The target is the sulfurtransferase TusD: MSSLSYCLLVTGPAYGTQQASSAYQFAQALITMGHKLNTVFFYREGVYNGNQLTSPASDEFDLVSAWQMMATEHRFSMHICIAAALRRGVIDAQQASELNLPVANLAEGFELSGLGTLAEAMLICDRVVQF

The starting antibody Fv, numbered sequentially along each chain, is: VH: QVQLQESGAGLVKPSETLSLTCGVAGGSIGGAYWSWIRQPPGKGLEWIGEINSSGRTFYNPSLKSRVTISVDTSKSQFSLKLSSVTAADTAVYYCARAEEIPGHYFYFDYWGQGTLVTVSS VL: DIQMTQSPSILSASVGDRVTITCRASQSIHDYLAWYQQKPGKAPTLVIYDVSNLYSGVPSRFSGTESGTEFTLTISSLQPDDFATYYCQQSFRAPLTFGQGTKLEIK

In silico complex, binder last:
């Protein structure tokens, strides 16, 4: 009936815990119910969800690719805390150049952002859910 | 008040690249999605794709292999390139703004006037 | 892809008539539906978003409703300015898709 807007805060990595996979399942469910997913913000270990240099086993769910596919189909934003990402070696091309690092590994569809982006999303969305 | 204006060549030869630019005036290019939509003469509307101010793109899968949309924030412009055109690509091309409202979204509140592009030898 | 099917393709009516235009989605789109008006030689203009919300400056004689996957645009008392082609558009799932259009003509 009435749709609500959501912001998800993800603090766990793509593999090794259930925080990110639970967030993905929650995102899938809220979209299926007709709610709007505005932003998924990745913080702390959650920054690893944006690491394109991930190679799961053939029988494992490829969560990084799954995020990319869902965001493309339903057109929501995926932000990664820049400070947490750089501390953990998740880097886009701009940061790699500025820091004189040899490679960038940020997966397509994710963007590095400050915590101000999270704060804005929390103020404008109807629901904020942390994983 | 946002104003959009398409520009580019109105005649393109088959197999070449269609190239259009949309100028954006009266508003910030950030905080919205900038779209290209086309309409063959006497027919309906087809969404080509969109880009946000950070450069993230979303393309219609039917056109994805031939389409490139880009943004130049310093000039408040975004552009469309459609490669390997045929007569089927003859249409009026519109640029449009897709306003994003949390929970409601992706409707085109501002449109350019449109520009006819004809694909012919 | 979500197909949007409009009916009728052409609607003839007189000033003052109450008219309805129907749009059906091939699958659930919840409330992610907009209506546009297009006059000959001009760009479409937004009429309604989220099924029933009037866009700024649109007269109150325009209204929208839904039932399941069927959406209806109603003009309660047709004015000369309302003769145009109308399109519905879904934004639930990419690619964004439009109905084929309904031409509203003067009888």
């Amino acid at each position: 009936m009435s749709s609500l807007s959501y912001c998800l805060l993800v603090t766990g990595p793509a593999y090794g815990t259930q925080q990110a996979s639970s967030a993905y399942q929650f995102a899938q469910a809220l979209i299926t119910m007709g709610h709007k997913l505005n932003t998924v913000f990745f913080y702390r270990e959650g920054v690893y969800n944006g690491n394109q240099l991930t190679s799961p086993a053939s029988d494992e769910f490829d969560l990084v690719s799954a995020w990319q596919m869902m965001a493309t189909e339903h057109r929501f934003s995926m932000h990664i805390c820049i400070a947490a990402a750089l501390r953990r070696g998740v880097i886009d091309a701009q940061q790699a150049s500025e820091l004189n690092l040899p490679v960038a590994n940020l997966a397509e569809g994710f963007e590095l952002s400050g915590l101000g982006t999270l704060a804005e999303a929390m103020l404008i969305c109807d629901r904020v859910v942390q994983f | 008040q946002v104003q959009l204006q398409e520009s580019g060549a109105g005649l393109v030869k088959p197999s070449e690249t269609l190239s259009l630019t949309c100028g954006v005036a009266g508003g910030s290019i950030g905080g919205a999605y900038w779209s290209w939509i086309r309409q063959p003469p006497g027919k309906g509307l087809e969404w080509i794709g969109e880009i946000n101010s950070s450069g993230r793109t979303f393309y219609n899968p039917s056109l994805k292999s031939r389409v490139t949309i880009s943004v130049d924030t310093s000039k408040s412009q975004f552009s469309l390139k459609l490669s390997s055109v045929t007569a089927a690509d003859t249409a009026v091309y519109y640029c449009a703004r897709a306003e994003e409202i949390p929970g409601h979204y992706f409707y085109f509140d501002y449109w350019g006037q449109g520009t006819l592009v004809t694909v012919s030898s | 892809d979500i197909q949007m099917t409009q009916s009728p393709s052409i609607l003839s009516a007189s000033v003052g008539d109450r008219v309805t235009i129907t749009c059906r989605a091939s699958q659930s789109i919840h409330d992610y539906l907009a209506w546009y008006q297009q006059k000959p030689g001009k760009a479409p203009t937004l009429v309604i978003y989220d099924v029933s919300n009037l866009y700024s400056g649109v007269p109150s004689r325009f209204s929208g409703t839904e039932s399941g996957t069927e959406f209806t645009l109603t003009i309660s008392s047709l004015q000369p300015d309302d003769f145009a082609t109308y399109y519905c558009q879904q934004s639930f799932r990419a690619p964004l898709t439009f109905g084929q259009g309904t031409k509203l003509e003067i009888k």

All structures here are computed, and every statement about binding is a prediction from a modelled interface, not a measurement.

The first variant carries light H30Y, and the modelled interaction stays about the same. In CDR-L1, the histidine hydrogen-bonds to the backbone of target T32 and rests against target M33 and G34. Tyrosine lies against T32 and G34 without that bond, and light Y32 loses its bond to the target G34 backbone. These bonds appear dispensable, and the starting design remains the reference.

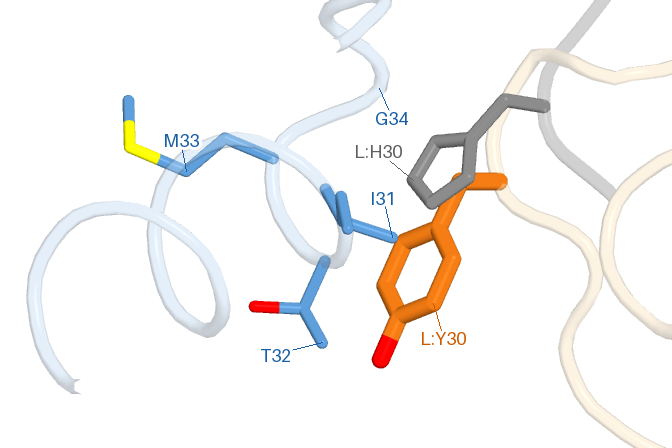
Light H30Y beside target I31, T32, M33 and G34, with the old side chain gray, the new one orange and target residues blue. Here and below, any dashes link polar atoms that lie close in one sampled model; the text goes by what most predictions agree on, which may be fewer bonds.

Light Y32H also leaves the modelled interaction essentially unchanged. The tyrosine sits against target G34 and hydrogen-bonds to the backbone of G34 and H35. The smaller histidine can still donate a hydrogen bond, and it keeps the link to G34.

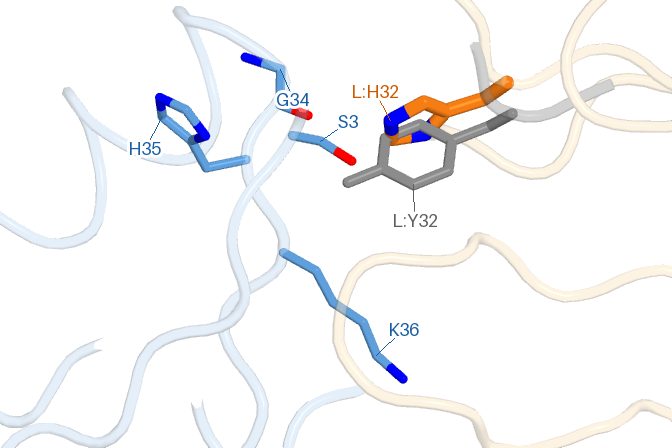
Light Y32H with target S3, G34, H35 and K36.

With light Y32P, the modelled interaction again holds level. Proline has neither an aromatic ring nor a hydrogen-bond donor, and it makes no lasting contact with the target. The contacts do not explain why giving up the tyrosine costs so little.

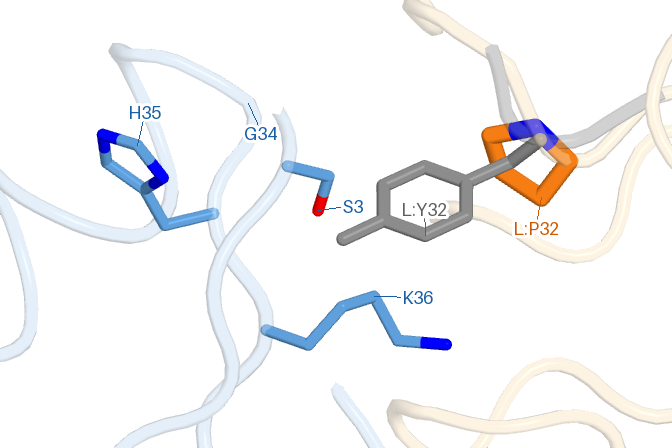
Light Y32P with target S3, G34, H35 and K36.

Heavy P102G, in CDR-H3, makes the modelled interaction stronger. Proline leans on target I124, whereas glycine forms a backbone hydrogen bond to target S5. Glycine removes the ring's constraint and frees a backbone NH, which may let the loop settle against this strand. This variant becomes the reference.

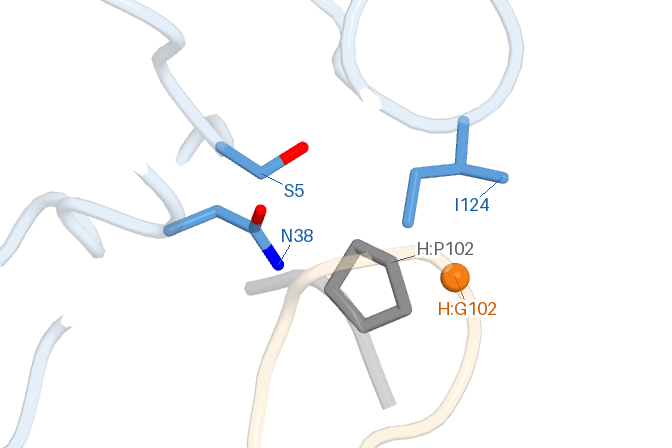
Heavy P102G near target S5, N38 and I124.

Heavy Y33K and heavy Y105R together make no appreciable difference to the modelled interaction. Heavy Y33 only grazes target R75 and S77, and lysine there puts a positive charge near the positive R75. At heavy 105, neither tyrosine nor arginine holds a steady contact. Neither replacement is kept.

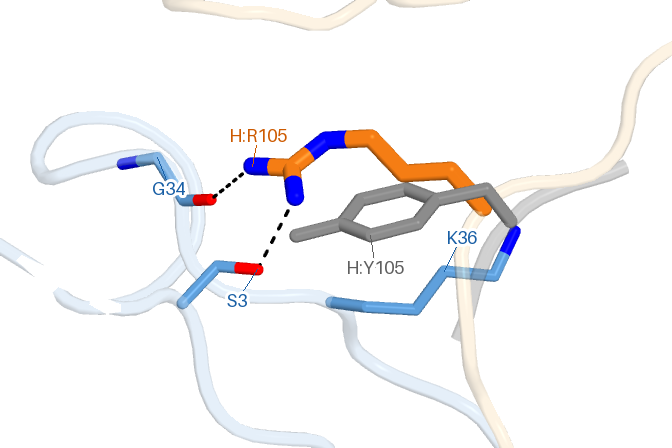
Heavy Y105R with target S3, G34 and K36.

The modelled interaction gets weaker with heavy E50Y. In the reference, this CDR-H2 glutamate forms a salt bridge with target R75. The bulky, neutral tyrosine cannot, and the antibody adopts a different pose in which the new side chain touches and hydrogen-bonds to target E120. The charge pair probably helps set the original orientation.

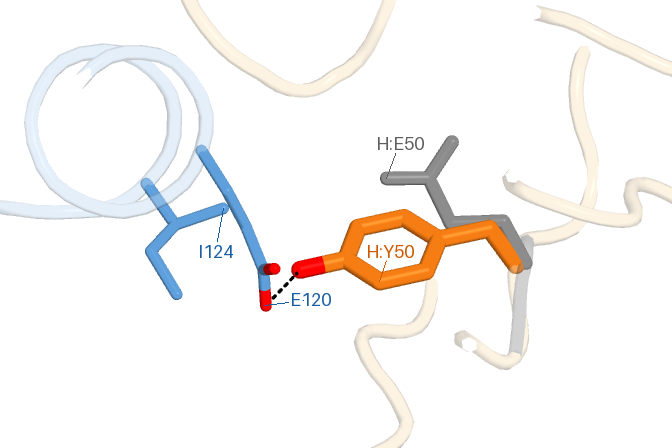
Heavy E50Y near target E120 and I124, with the old binder laid onto the new pose.

Heavy E50Q makes the modelled interaction much weaker. Glutamine has nearly the shape of glutamate but lacks the charge that pairs with target R75. No reliable pose emerges, so its contacts cannot be interpreted. Taken with the tyrosine result, this suggests that the negative charge is what matters, and heavy E50 stays.

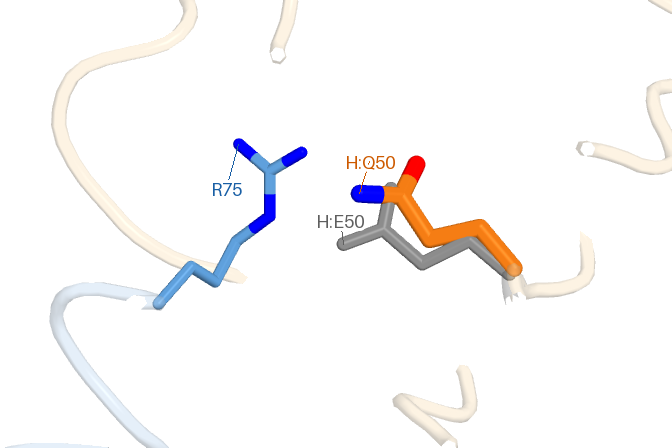
Heavy E50Q beside target R75, with the variant laid onto the earlier design's pose.

Heavy E100D leaves the modelled interaction about where it was. This CDR-H3 glutamate hydrogen-bonds to target N38, and aspartate does the same despite its shorter reach. The site seems to accommodate either length.

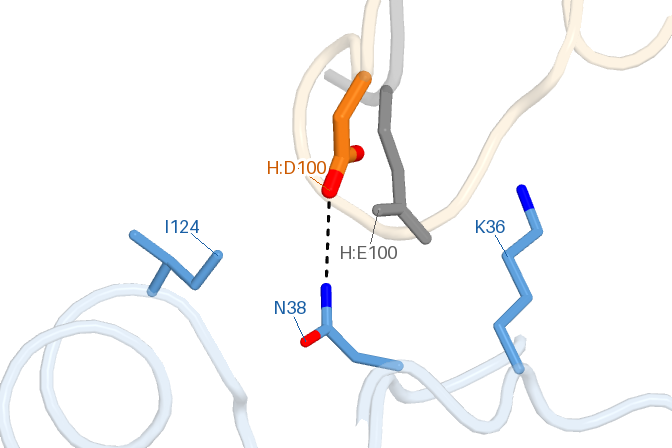
Heavy E100D with target K36, N38 and I124.

For heavy E100Q, the modelled interaction is likewise comparable to the reference. Glutamine trades the bond to target N38 for contact with target I124. Elsewhere, heavy R56 gains a hydrogen bond to the target G109 backbone, the heavy G103 backbone bonds to target N38, and light D31 forms a salt bridge with target K36. The bonds from heavy G102 to target S5 and from light Y32 to target G34 disappear. Gains and losses may cancel, and the reference keeps its glutamate.

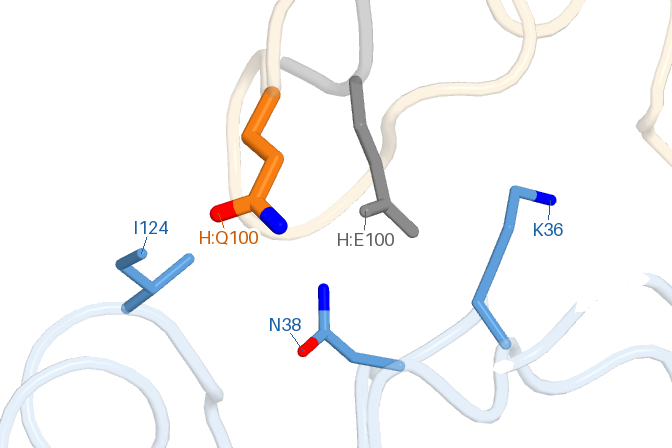
Heavy E100Q with target K36, N38 and I124.

Heavy H104E weakens the modelled interaction. Histidine lies along target S3, L4 and S5, while glutamate instead rests against target K36 and forms a salt bridge with it. Meanwhile, heavy E100 loses its bond to target N38, and heavy G102 its bond to target S5. The new charge pair apparently fails to repay what the loop gives up, and the replacement is dropped.

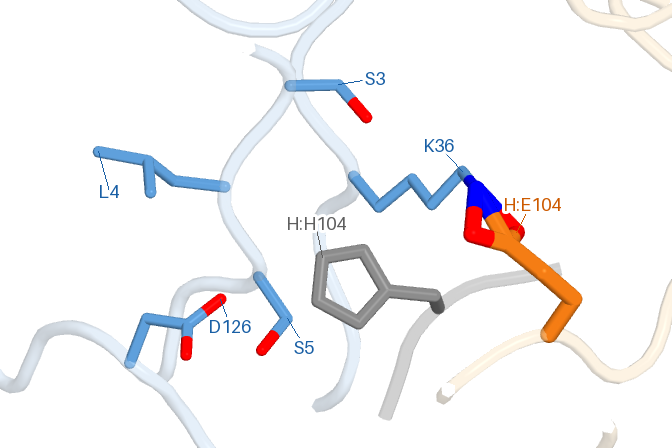
Heavy H104E among target S3, L4, S5, K36 and D126.

With light F92Y, the modelled interaction gets much stronger. This CDR-L3 phenylalanine nestles against target I31 and H74, with its backbone hydrogen-bonded to H74. Tyrosine preserves all of that and adds a hydrogen bond to the backbone of target I31. The likely advantage is that an already seated ring delivers its new hydroxyl straight to a partner. This variant is the new reference.

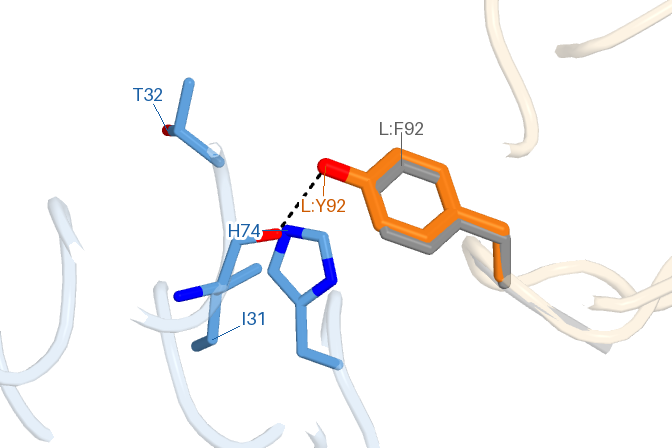
Light F92Y beside target I31, T32 and H74.

Heavy H104K strengthens the modelled interaction. In the current reference, the histidine touches target S3, S5 and K36. Lysine stays against K36 and hydrogen-bonds to both the side chain and the backbone of target S3. Its long, flexible chain ending in a donor may suit this spot better than glutamate does, even with a like charge nearby. It is carried forward with heavy P102G and light F92Y.

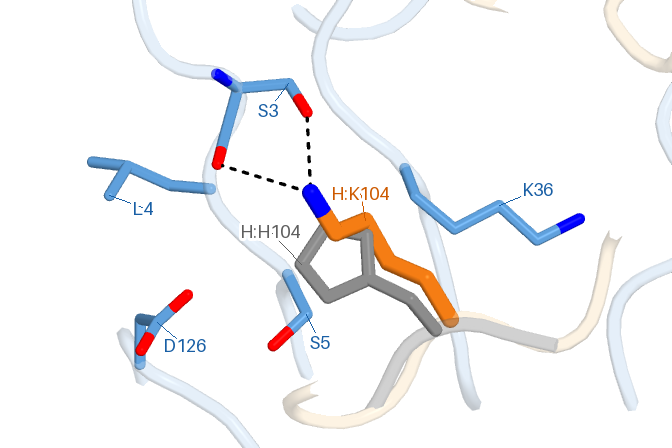
Heavy H104K among target S3, L4, S5, K36 and D126.

The modelled interaction is little changed by heavy R56H. Arginine in this reference simply rests against target G109, and histidine does too, so the positive charge seems to contribute little. The arginine is retained.

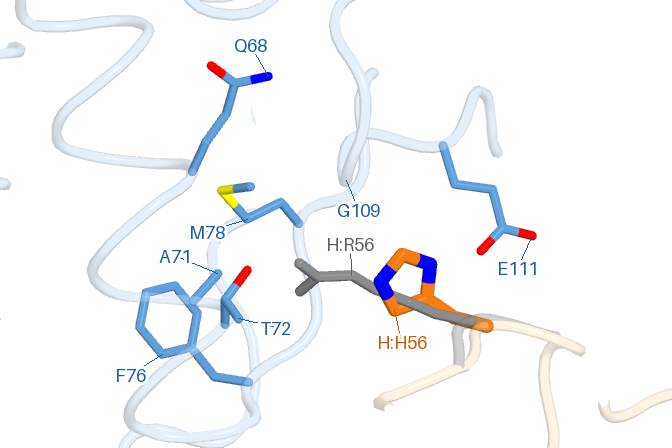
Heavy R56H with target residues including T72, F76, G109 and E111.

Light A94S gives a modelled interaction on a par with the reference. Both residues fit against target E73 and R75 and make a backbone-to-backbone hydrogen bond with E73. That bond does not involve the side chain, and the added hydroxyl finds no new target partner, which may explain the tie.

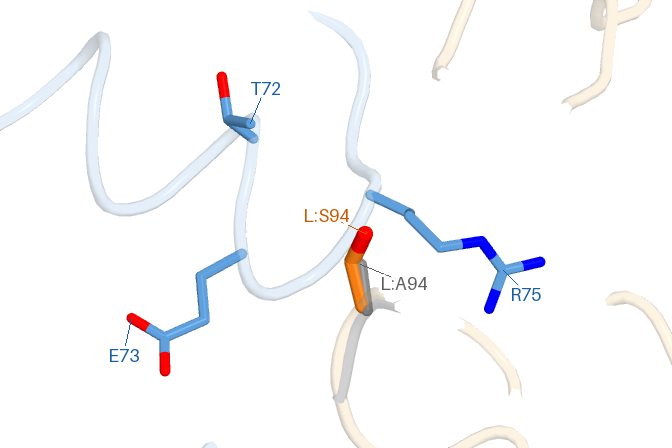
Light A94S near target T72, E73 and R75.

Light Y32L makes the modelled interaction weaker. Here the tyrosine lies against target G34 and hydrogen-bonds to the backbone of G34 and K36. Nonpolar leucine only brushes G34, and the backbone bond from light S91 to target R75 is also lost. Yet proline shed the tyrosine's contacts without penalty in an earlier reference, so the cost may depend on the surrounding design or on the disturbance at light S91. The tyrosine stays.

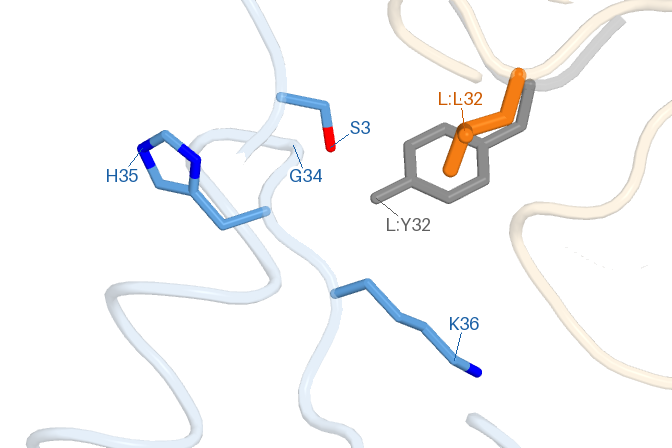
Light Y32L with target S3, G34, H35 and K36.

When heavy F106D and light R93K are combined, the modelled interaction gets stronger. Heavy F106 leans on target K36, whereas aspartate forms a salt bridge with target R75. At light 93, lysine keeps the arginine's contacts with target E73 and H74, including the salt bridge to E73.

Around them, heavy E100 gains contact with target I124, and light D31 hydrogen-bonds to target S3. Hydrogen bonds are lost between heavy G102 and target S5, heavy K104 and the target S3 backbone, and light S91 and target R75. The added charge pair is a plausible source of the gain, but neither replacement is tested alone, so the credit belongs to the pair. Both are kept.

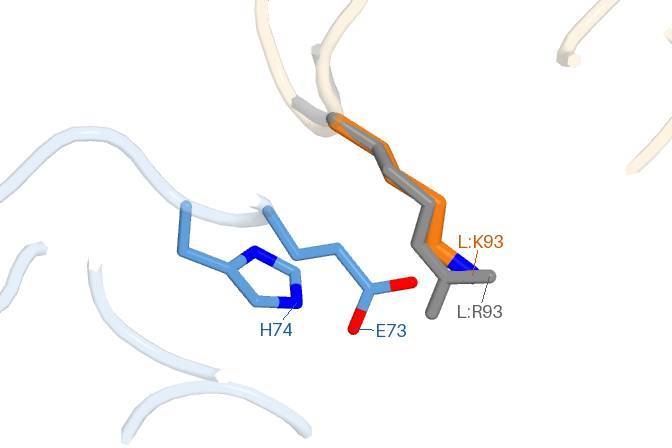
Light R93K beside target E73 and H74.

The best design overall combines heavy P102G, H104K and F106D with light F92Y and R93K. Its interface is predicted with confidence, and its modelled interaction is much stronger than that of the starting design.

Its sequence is: VH: QVQLQESGAGLVKPSETLSLTCGVAGGSIGGAYWSWIRQPPGKGLEWIGEINSSGRTFYNPSLKSRVTISVDTSKSQFSLKLSSVTAADTAVYYCARAEEIGGKYDYFDYWGQGTLVTVSS VL: DIQMTQSPSILSASVGDRVTITCRASQSIHDYLAWYQQKPGKAPTLVIYDVSNLYSGVPSRFSGTESGTEFTLTISSLQPDDFATYYCQQSYKAPLTFGQGTKLEIK

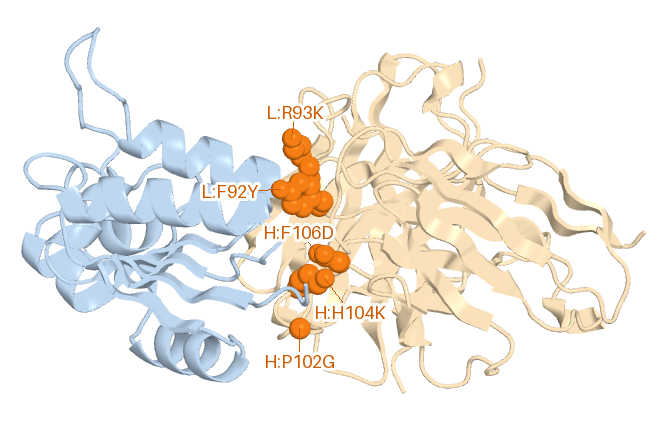
The whole final complex, with the target pale blue, the binder pale orange and side chains that differ from the start as orange spheres.

Against TusD, the predictions favor negative charge facing target R75. Glutamate at heavy 50 is the clearest requirement. Aspartate at heavy 106 joins it, though that replacement is supported only together with lysine at light 93, which maintains a positive charge opposite target E73. Heavy F58 and light A94 and L96 provide nonpolar contact around the same target arginine.

The predictions also favor tyrosine at light 92, with its ring against target I31 and H74 and its hydroxyl reaching the target backbone. In CDR-H3, they prefer flexible glycine at heavy 102 and lysine at heavy 104, although the hydrogen bonds that first accompany those replacements do not persist in the final model. Light 30 and 94 and heavy 56 and 100 tolerate the alternatives tried. The choices to avoid are a neutral residue at heavy 50, glutamate at heavy 104 and, at least in the later design, leucine in place of light Y32.